Target, a tetratricopeptide repeat protein from Methylobacter: MRTIPEPLYSEVFELTFEINLAIETGNTAVQAEALESLRELYKNRLKAGAPDPFLTETLADCTTEPSEAAELYRLAIEQAASFPGEPIHTKQIGLARALVELGESESAQRLLAEARANASENRDKNALQEIEWLLKRVTA

Starting binder: DEEKVRLLRELFGQIRRLLEDPNEDTVEEFREAIRELKENMSPRAYEMQSRFIKRLVRQRFGKDFYAEVEEEEEE

Predicted complex (target, then binder):
Amino acid sequence: MRTIPEPLYSEVFELTFEINLAIETGNTAVQAEALESLRELYKNRLKAGAPDPFLTETLADCTTEPSEAAELYRLAIEQAASFPGEPIHTKQIGLARALVELGESESAQRLLAEARANASENRDKNALQEIEWLLKRVTA
Amino acid sequence: DEEKVRLLRELFGQIRRLLEDPNEDTVEEFREAIRELKENMSPRAYEMQSRFIKRLVRQRFGKDFYAEVEEEEEE
Repeated sequence: MRTIPEPLYSEVFELTFEINLAIETGNTAVQAEALESLRELYKNRLKAGAPDPFLTETLADCTTEPSEAAELYRLAIEQAASFPGEPIHTKQIGLARALVELGESESAQRLLAEARANASENRDKNALQEIEWLLKRVTA
Repeated sequence: DEEKVRLLRELFGQIRRLLEDPNEDTVEEFREAIRELKENMSPRAYEMQSRFIKRLVRQRFGKDFYAEVEEEEEE
């Protein structure tokens, strides 16, 4: 069992909570500031030559523009290839969610089929539920 | 609003305590905190926050830890 004091993950956790709290309270200025701080963490990892697919996925989760979110999810999938313990299916679901927003339903369906196989291999029940929910949206 | 903010920060503190000092008490606080987050956040915000928390907990404690929590919340 790992201890917590990985400063990056603690800081990312706090930033994601601040973003969600700002959304809940309608505070767009705080939301923008927290998102920019998260972007800075992401850029600093890239500058250090140490990209983190977990951080890239987290930034994508907090990105409201669907084309920008899709680009980040694709990058997180690519980065995860160098990190065997990093789940792929969560990133595929995020990409599919963004593709649905962009109206690219056929691409989203193909991607969700891949994500379903990966989620089953990982025994990820929550991911499987989200995949089925998204499939209902694009096939209805 | 001030009350909702205070409640959400308290729940954040409970989750943070699990991450910093895992034990039987903080595990129980974590389960309750997740349940209360679901009740007090919009569905969109809850989905985003819970995905992040699950990834973080799984990365720190392994997938067996979080799978146990998920089984108890299943209907």

Every structure and outcome below is a computed prediction of the interface, and none was measured in an experiment.

## Candidate 1: R60A

The predicted effect of R60A was negative. Binder Arg60 had only grazed target Met1, Thr3 and Tyr9, and alanine stayed similarly peripheral, near Arg2 and Thr3. New contacts appeared elsewhere, including a salt bridge from binder Lys54 to target Asp124, so the contacts did not explain the decline.

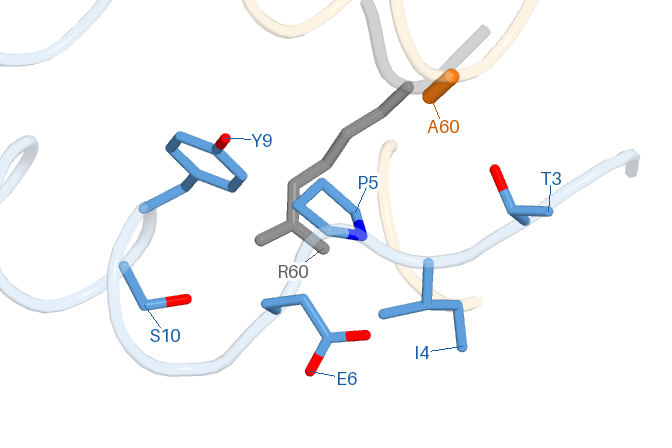
R60A near target Thr3 and Tyr9, with the old side chain gray, the new one orange and target residues blue. Dashes in these pictures mark polar contacts in a single prediction; some don't hold up in repeat predictions, and the text doesn't count them.

## Candidate 2: R9L

R9L was computed to be unfavorable. In the binder's first helix, Arg9 had laid its long side chain against target Phe17 and Leu21 and formed a salt bridge with Glu18. Leucine kept none of this, probably because it lacked both the reach and the charge. The starting binder remained the working design.

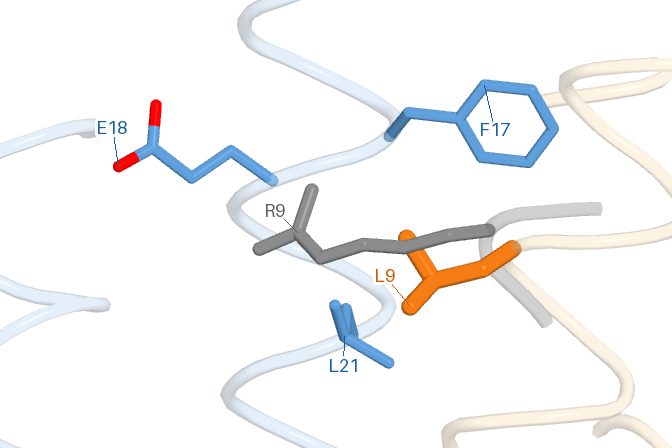
R9L with target Phe17, Glu18 and Leu21.

## Candidate 3: L19Y and R58E

Together, L19Y and R58E had a negative predicted effect. Binder Leu19 had rested against target Phe13, whereas tyrosine only brushed the target's N-terminus. Reversing the charge at binder position 58 removed a salt bridge to target Asp124. The binder also shifted, and its Arg55 left target Glu57 and Thr58. Either change could have been responsible.

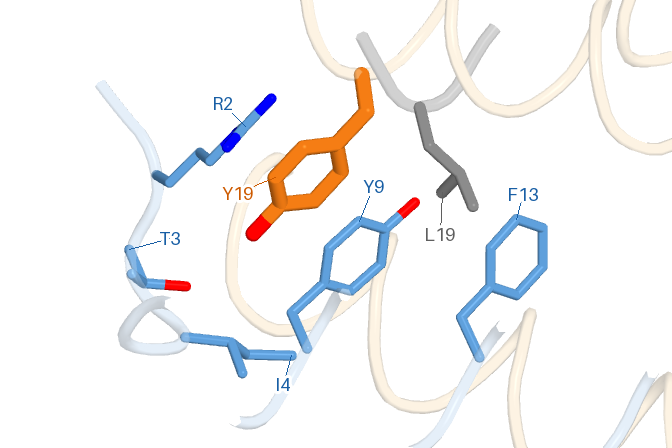
L19Y with target Arg2, Thr3, Ile4 and Phe13.

## Candidate 4: Q59K

Q59K was computed to be favorable and entered the working design. Gln59, in the binder's third helix, had made little contact. Lysine lay against target Tyr9 and Phe54 and formed a salt bridge with Glu86. A hydrocarbon stem ending in a positive charge seemed to suit these rings and the neighboring acid, even though binder Arg58 lost its salt bridge to target Asp124.

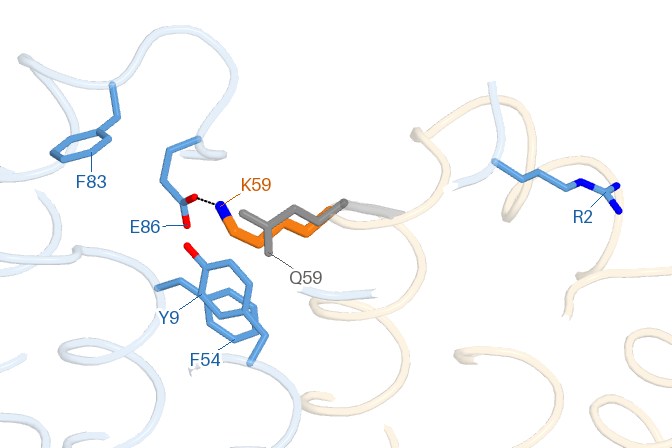
Q59K with target Tyr9, Phe54 and Glu86.

## Candidate 5: L56V and E70R

For L56V with E70R, the predicted effect was positive, and both were carried forward. Binder Leu56 had touched target Tyr9, Phe13 and Phe54, but the smaller valine reached only Phe54. Binder Glu70 had hydrogen-bonded to target Asn126, while arginine found no lasting partner. These losses did not explain the gain. Added positive charge may have suited the acidic target, but neither change was isolated.

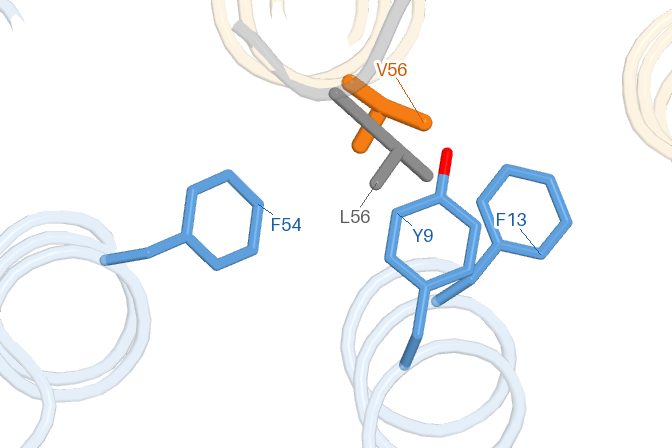
L56V with target Tyr9, Phe13 and Phe54.

## Candidate 6: L19I and V56L

The combination of L19I and V56L was computed to be favorable and became the working design. Binder Ile19 met target Phe13 as leucine had. Restoring binder Leu56 recovered contact with target Tyr9 and Phe13 while keeping Phe54. Fuller coverage of this aromatic cluster was a plausible cause, although Ile19 may also have contributed.

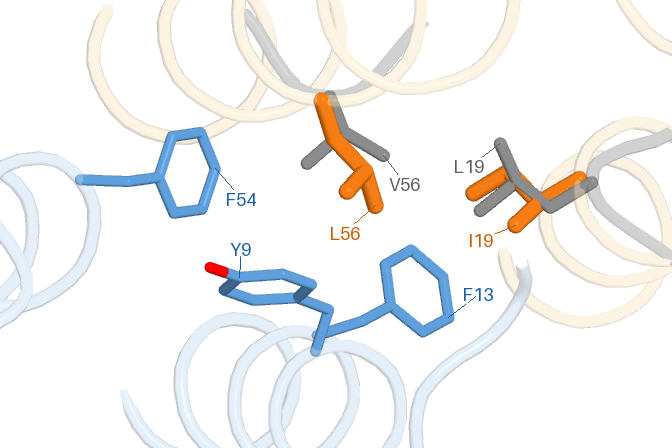
V56L and L19I with target Tyr9, Phe13 and Phe54.

## Candidate 7: R16K

The predicted effect of R16K was essentially neutral. Like arginine, binder Lys16 leaned on target Phe13 and paired with Glu14, suggesting that either long, positive side chain could serve. The working design kept Arg16.

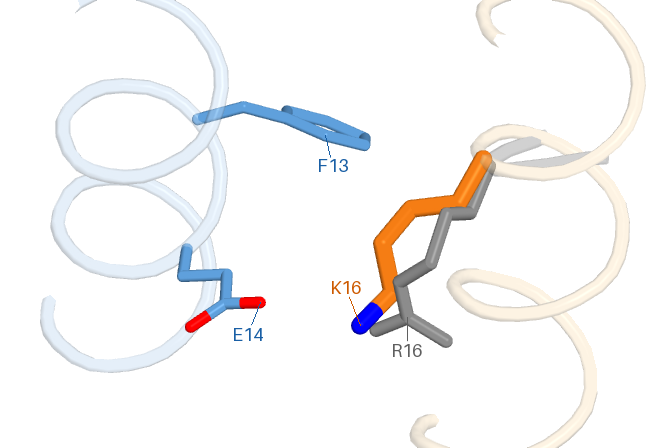
R16K with target Phe13 and Glu14.

## Candidate 8: D64E and Y66R

D64E with Y66R was computed to be strongly unfavorable. In the binder's fourth helix, Asp64 had formed a salt bridge with target Arg123, which the longer glutamate did not keep. Binder Tyr66 had skimmed target Asn126, and arginine made no persistent contact. Binder Ile19 also left target Phe13, and binder Lys54 lost its salt bridge to target Asp124.

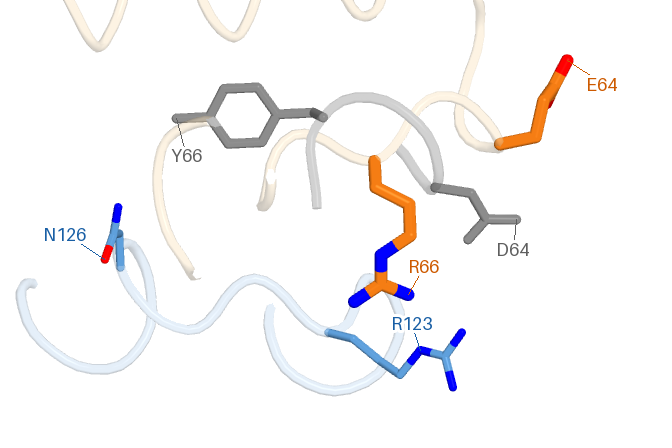
Y66R and D64E with target Arg123 and Asn126.

## Candidate 9: Y66R

On its own, Y66R had a strongly negative predicted effect, enough to account for the previous result without D64E. Arginine merely grazed target Asp124, and the same contacts of binder Ile19 and Lys54 disappeared. Since tyrosine had hardly met the target, it may instead have supported the binder's own helix packing.

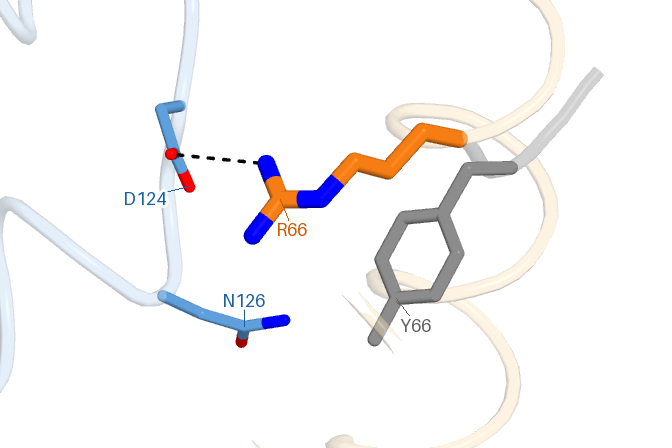
Y66R with target Asp124 and Asn126.

## Candidate 10: L8F and R55N

Pairing L8F with R55N gave a strongly negative predicted effect. Binder Phe8 added target Phe17 to leucine's contact with Leu21. Binder Arg55 had formed salt bridges with target Glu57 and Asp61 and hydrogen bonds with Thr58 and the Phe54 backbone. The short, neutral asparagine retained only packing against Phe54. Losing that network was the likelier cause, though the changes were not separated.

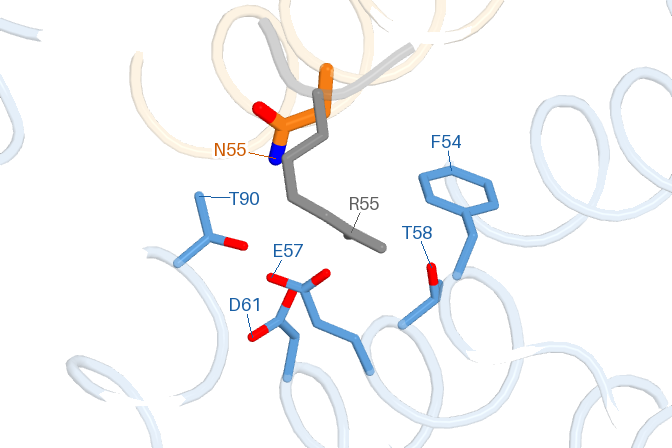
R55N with target Phe54, Glu57, Thr58 and Asp61.

## Candidate 11: R16K and R60I

R16K plus R60I was computed to be strongly unfavorable. Binder Lys16 again preserved the contacts with target Phe13 and Glu14, and its earlier neutrality pointed toward R60I. Isoleucine settled against target Ile4, which arginine had only brushed, while binder Arg58 lost a hydrogen bond to target Asn122. As with alanine, removing the positive charge may have mattered, but the contacts offered no clear explanation.

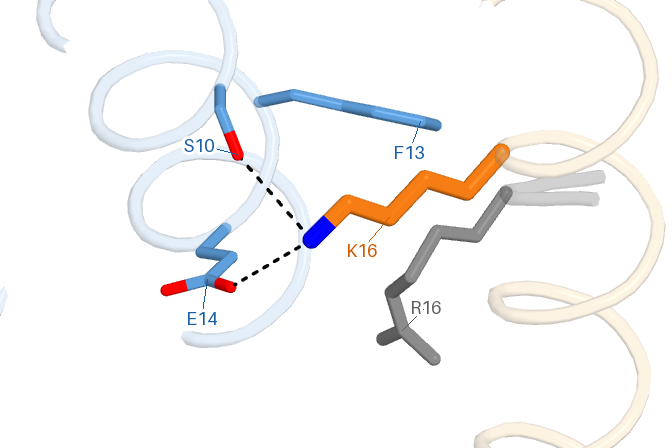
R16K with target Ser10, Phe13 and Glu14.

## Candidate 12: R70Q

The predicted effect was negative for R70Q. Glutamine gained packing and a hydrogen bond with target Asn126, where binder Arg70 had had no stable partner, but binder Arg58 stopped packing against target Asp124. As in candidate 5, the design with arginine fared better, suggesting that charge mattered more here than a bond to Asn126.

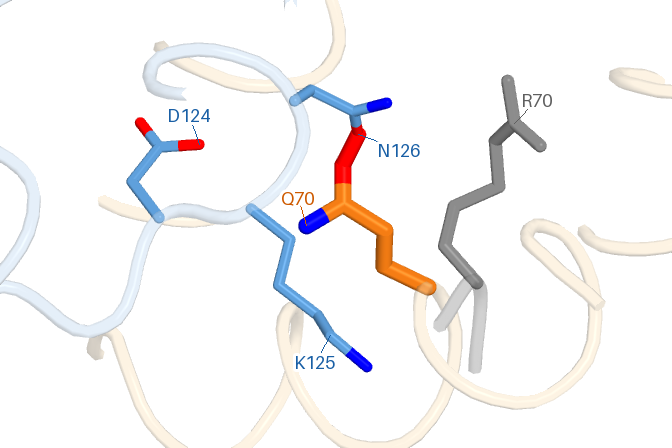
R70Q with target Asp124, Lys125 and Asn126.

## Candidate 13: M41F

M41F was computed to make little difference and was not kept. From a binder loop, Met41 had touched target Asn20, and phenylalanine extended this to Phe17 and Glu24. Binder Ile53 gained contact with target Phe13 as binder Arg16 lost it, so gains and losses may have canceled.

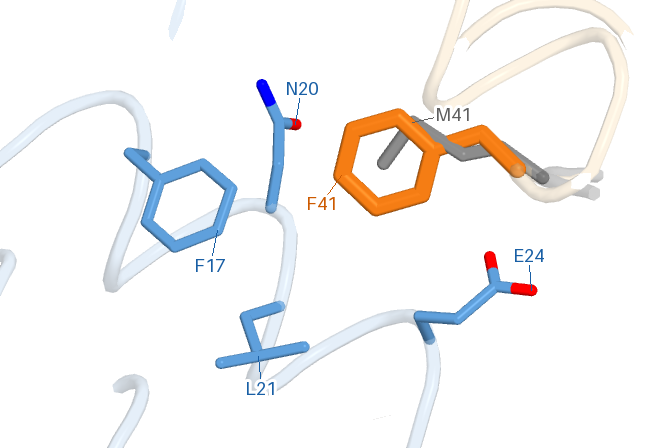
M41F with target Phe17, Asn20 and Glu24.

## Candidate 14: A45L and R70Q

With A45L and R70Q, the predicted effect was strongly negative. Leucine pressed against target Asn20, Ile23 and Glu24, a partly polar patch that binder Ala45 had scarcely reached. Binder Gln70 found no partner this time, and binder Arg51 and Arg58 lost packing against target Arg97 and Asp124, respectively. The decline exceeded that of R70Q alone, suggesting a further cost from leucine's bulk.

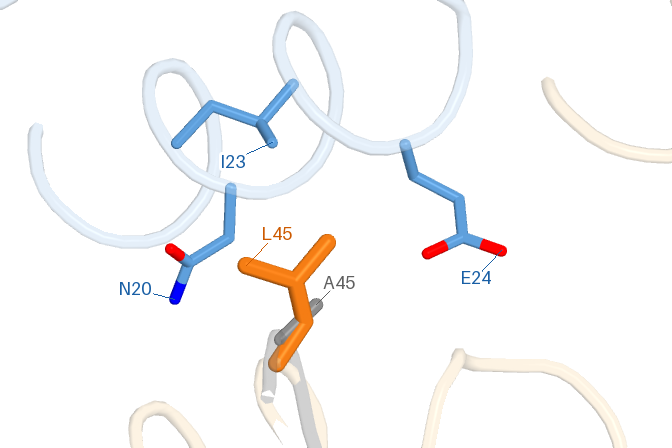
A45L with target Asn20, Ile23 and Glu24.

## Candidate 15: R16K and Q49M

R16K combined with Q49M was computed to be unfavorable. Binder Lys16 kept arginine's contacts. Binder Gln49 had hydrogen-bonded to target Asn20, whereas methionine offered only nonpolar contact with Thr16 and Asn20. Because R16K alone had been neutral, the missing hydrogen bond was the probable cause.

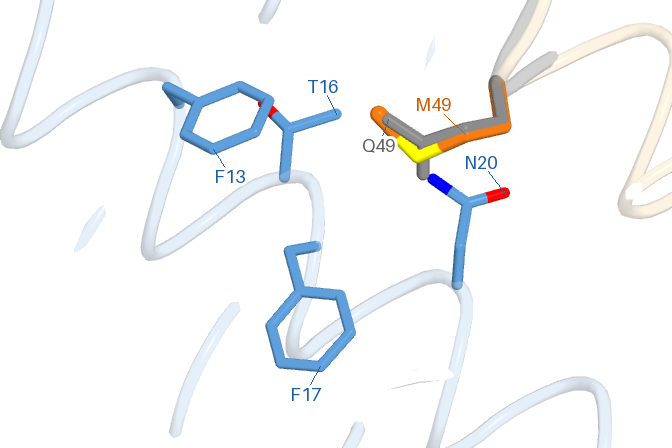
Q49M with target Thr16 and Asn20.

## Candidate 16: F12Q and R55I

The predicted effect of F12Q with R55I was strongly negative. Binder Gln12 kept phenylalanine's contact with target Phe17, reached Phe13 and hydrogen-bonded to Glu14. Binder Ile55, like asparagine earlier, touched only target Phe54. The repeated loss of the polar network implicated Arg55, although replacing the binder's aromatic Phe12 may also have hurt.

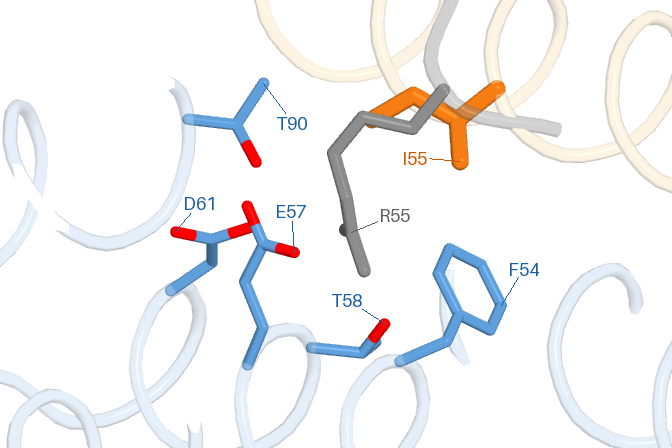
R55I with target Phe54, Glu57, Thr58 and Asp61.

## Candidate 17: R9Q and E74Y

R9Q and E74Y together were computed to be strongly unfavorable. Binder Gln9 still met target Phe17 but lost Leu21 and the Glu18 salt bridge. Near the binder's C-terminus, tyrosine gave up Glu74's slight contact with target Lys125. The result fitted a preference for Arg9, but the share due to E74Y was unknown.

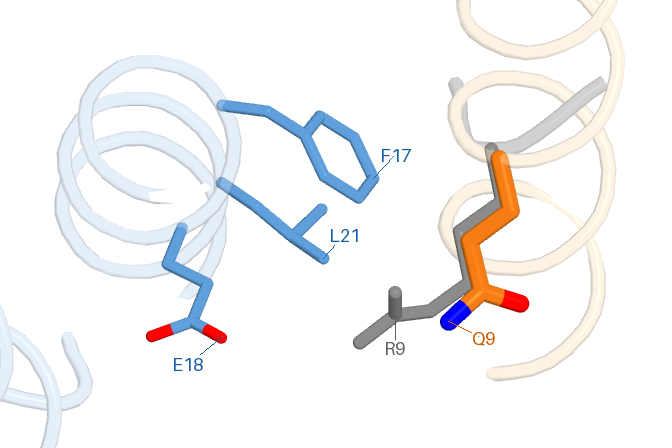
R9Q with target Phe17, Glu18 and Leu21.

## Candidate 18: R9S and L56H

A negative predicted effect followed R9S with L56H. Binder Ser9 lost the salt bridge to target Glu18 and only skimmed Phe17 and Leu21. Binder His56 kept target Tyr9 and Phe13 but lost Phe54, and binder Phe52 moved from target Val12 and Phe13 toward Asp61 and Cys62. Both changes thinned hydrophobic contact, so either could have contributed.

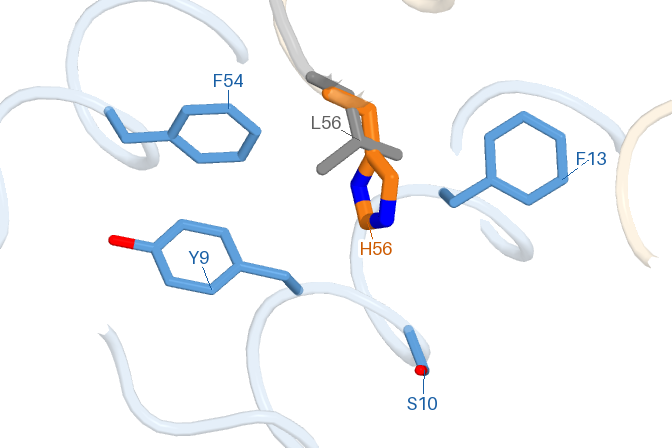
L56H with target Tyr9, Phe13 and Phe54.

## The final design

Candidate 6 was the best overall, carrying L19I, Q59K and E70R, with Leu56 restored. It was computed to be much more favorable than the starting binder, and its interface was predicted with confidence.

Final binder: DEEKVRLLRELFGQIRRLIEDPNEDTVEEFREAIRELKENMSPRAYEMQSRFIKRLVRKRFGKDFYAEVREEEEE

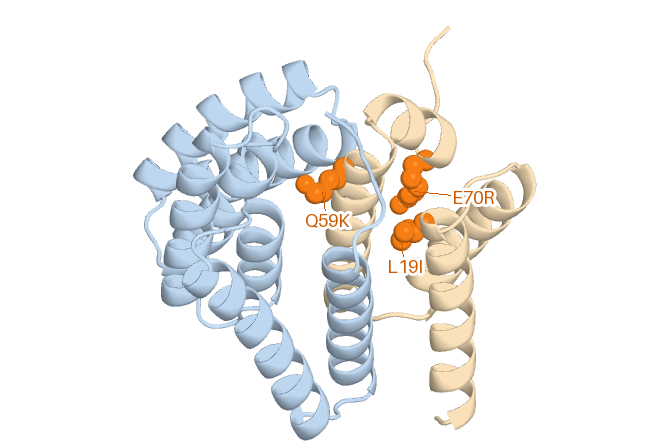
The final complex, with the target pale blue, the binder pale orange and side chains that differ from the start as orange spheres.

## What the predictions favor

The predictions favored hydrophobic cover for target Tyr9, Phe13, Phe17, Leu21 and Phe54, supplied by binder Leu8, Phe12, Ile15, Ile19, Phe52 and Leu56. Around it, they favored long, positive side chains that could lie against a ring and reach an acid. Binder Arg9 paired with target Glu18, arginine or lysine at binder position 16 with target Glu14, binder Arg55 with target Glu57 and Asp61, and binder Lys59 with target Glu86.

A hydrogen-bonding side chain such as binder Gln49 appeared to suit target Asn20. Binder Arg60, Tyr66 and Arg70 were worth keeping despite little direct contact. The changes to avoid were shorter, uncharged residues at binder positions 9 and 55, nonpolar replacements at 49 and 60, arginine at 66 and probably added bulk at 45. Extra contact alone did not reliably improve a prediction.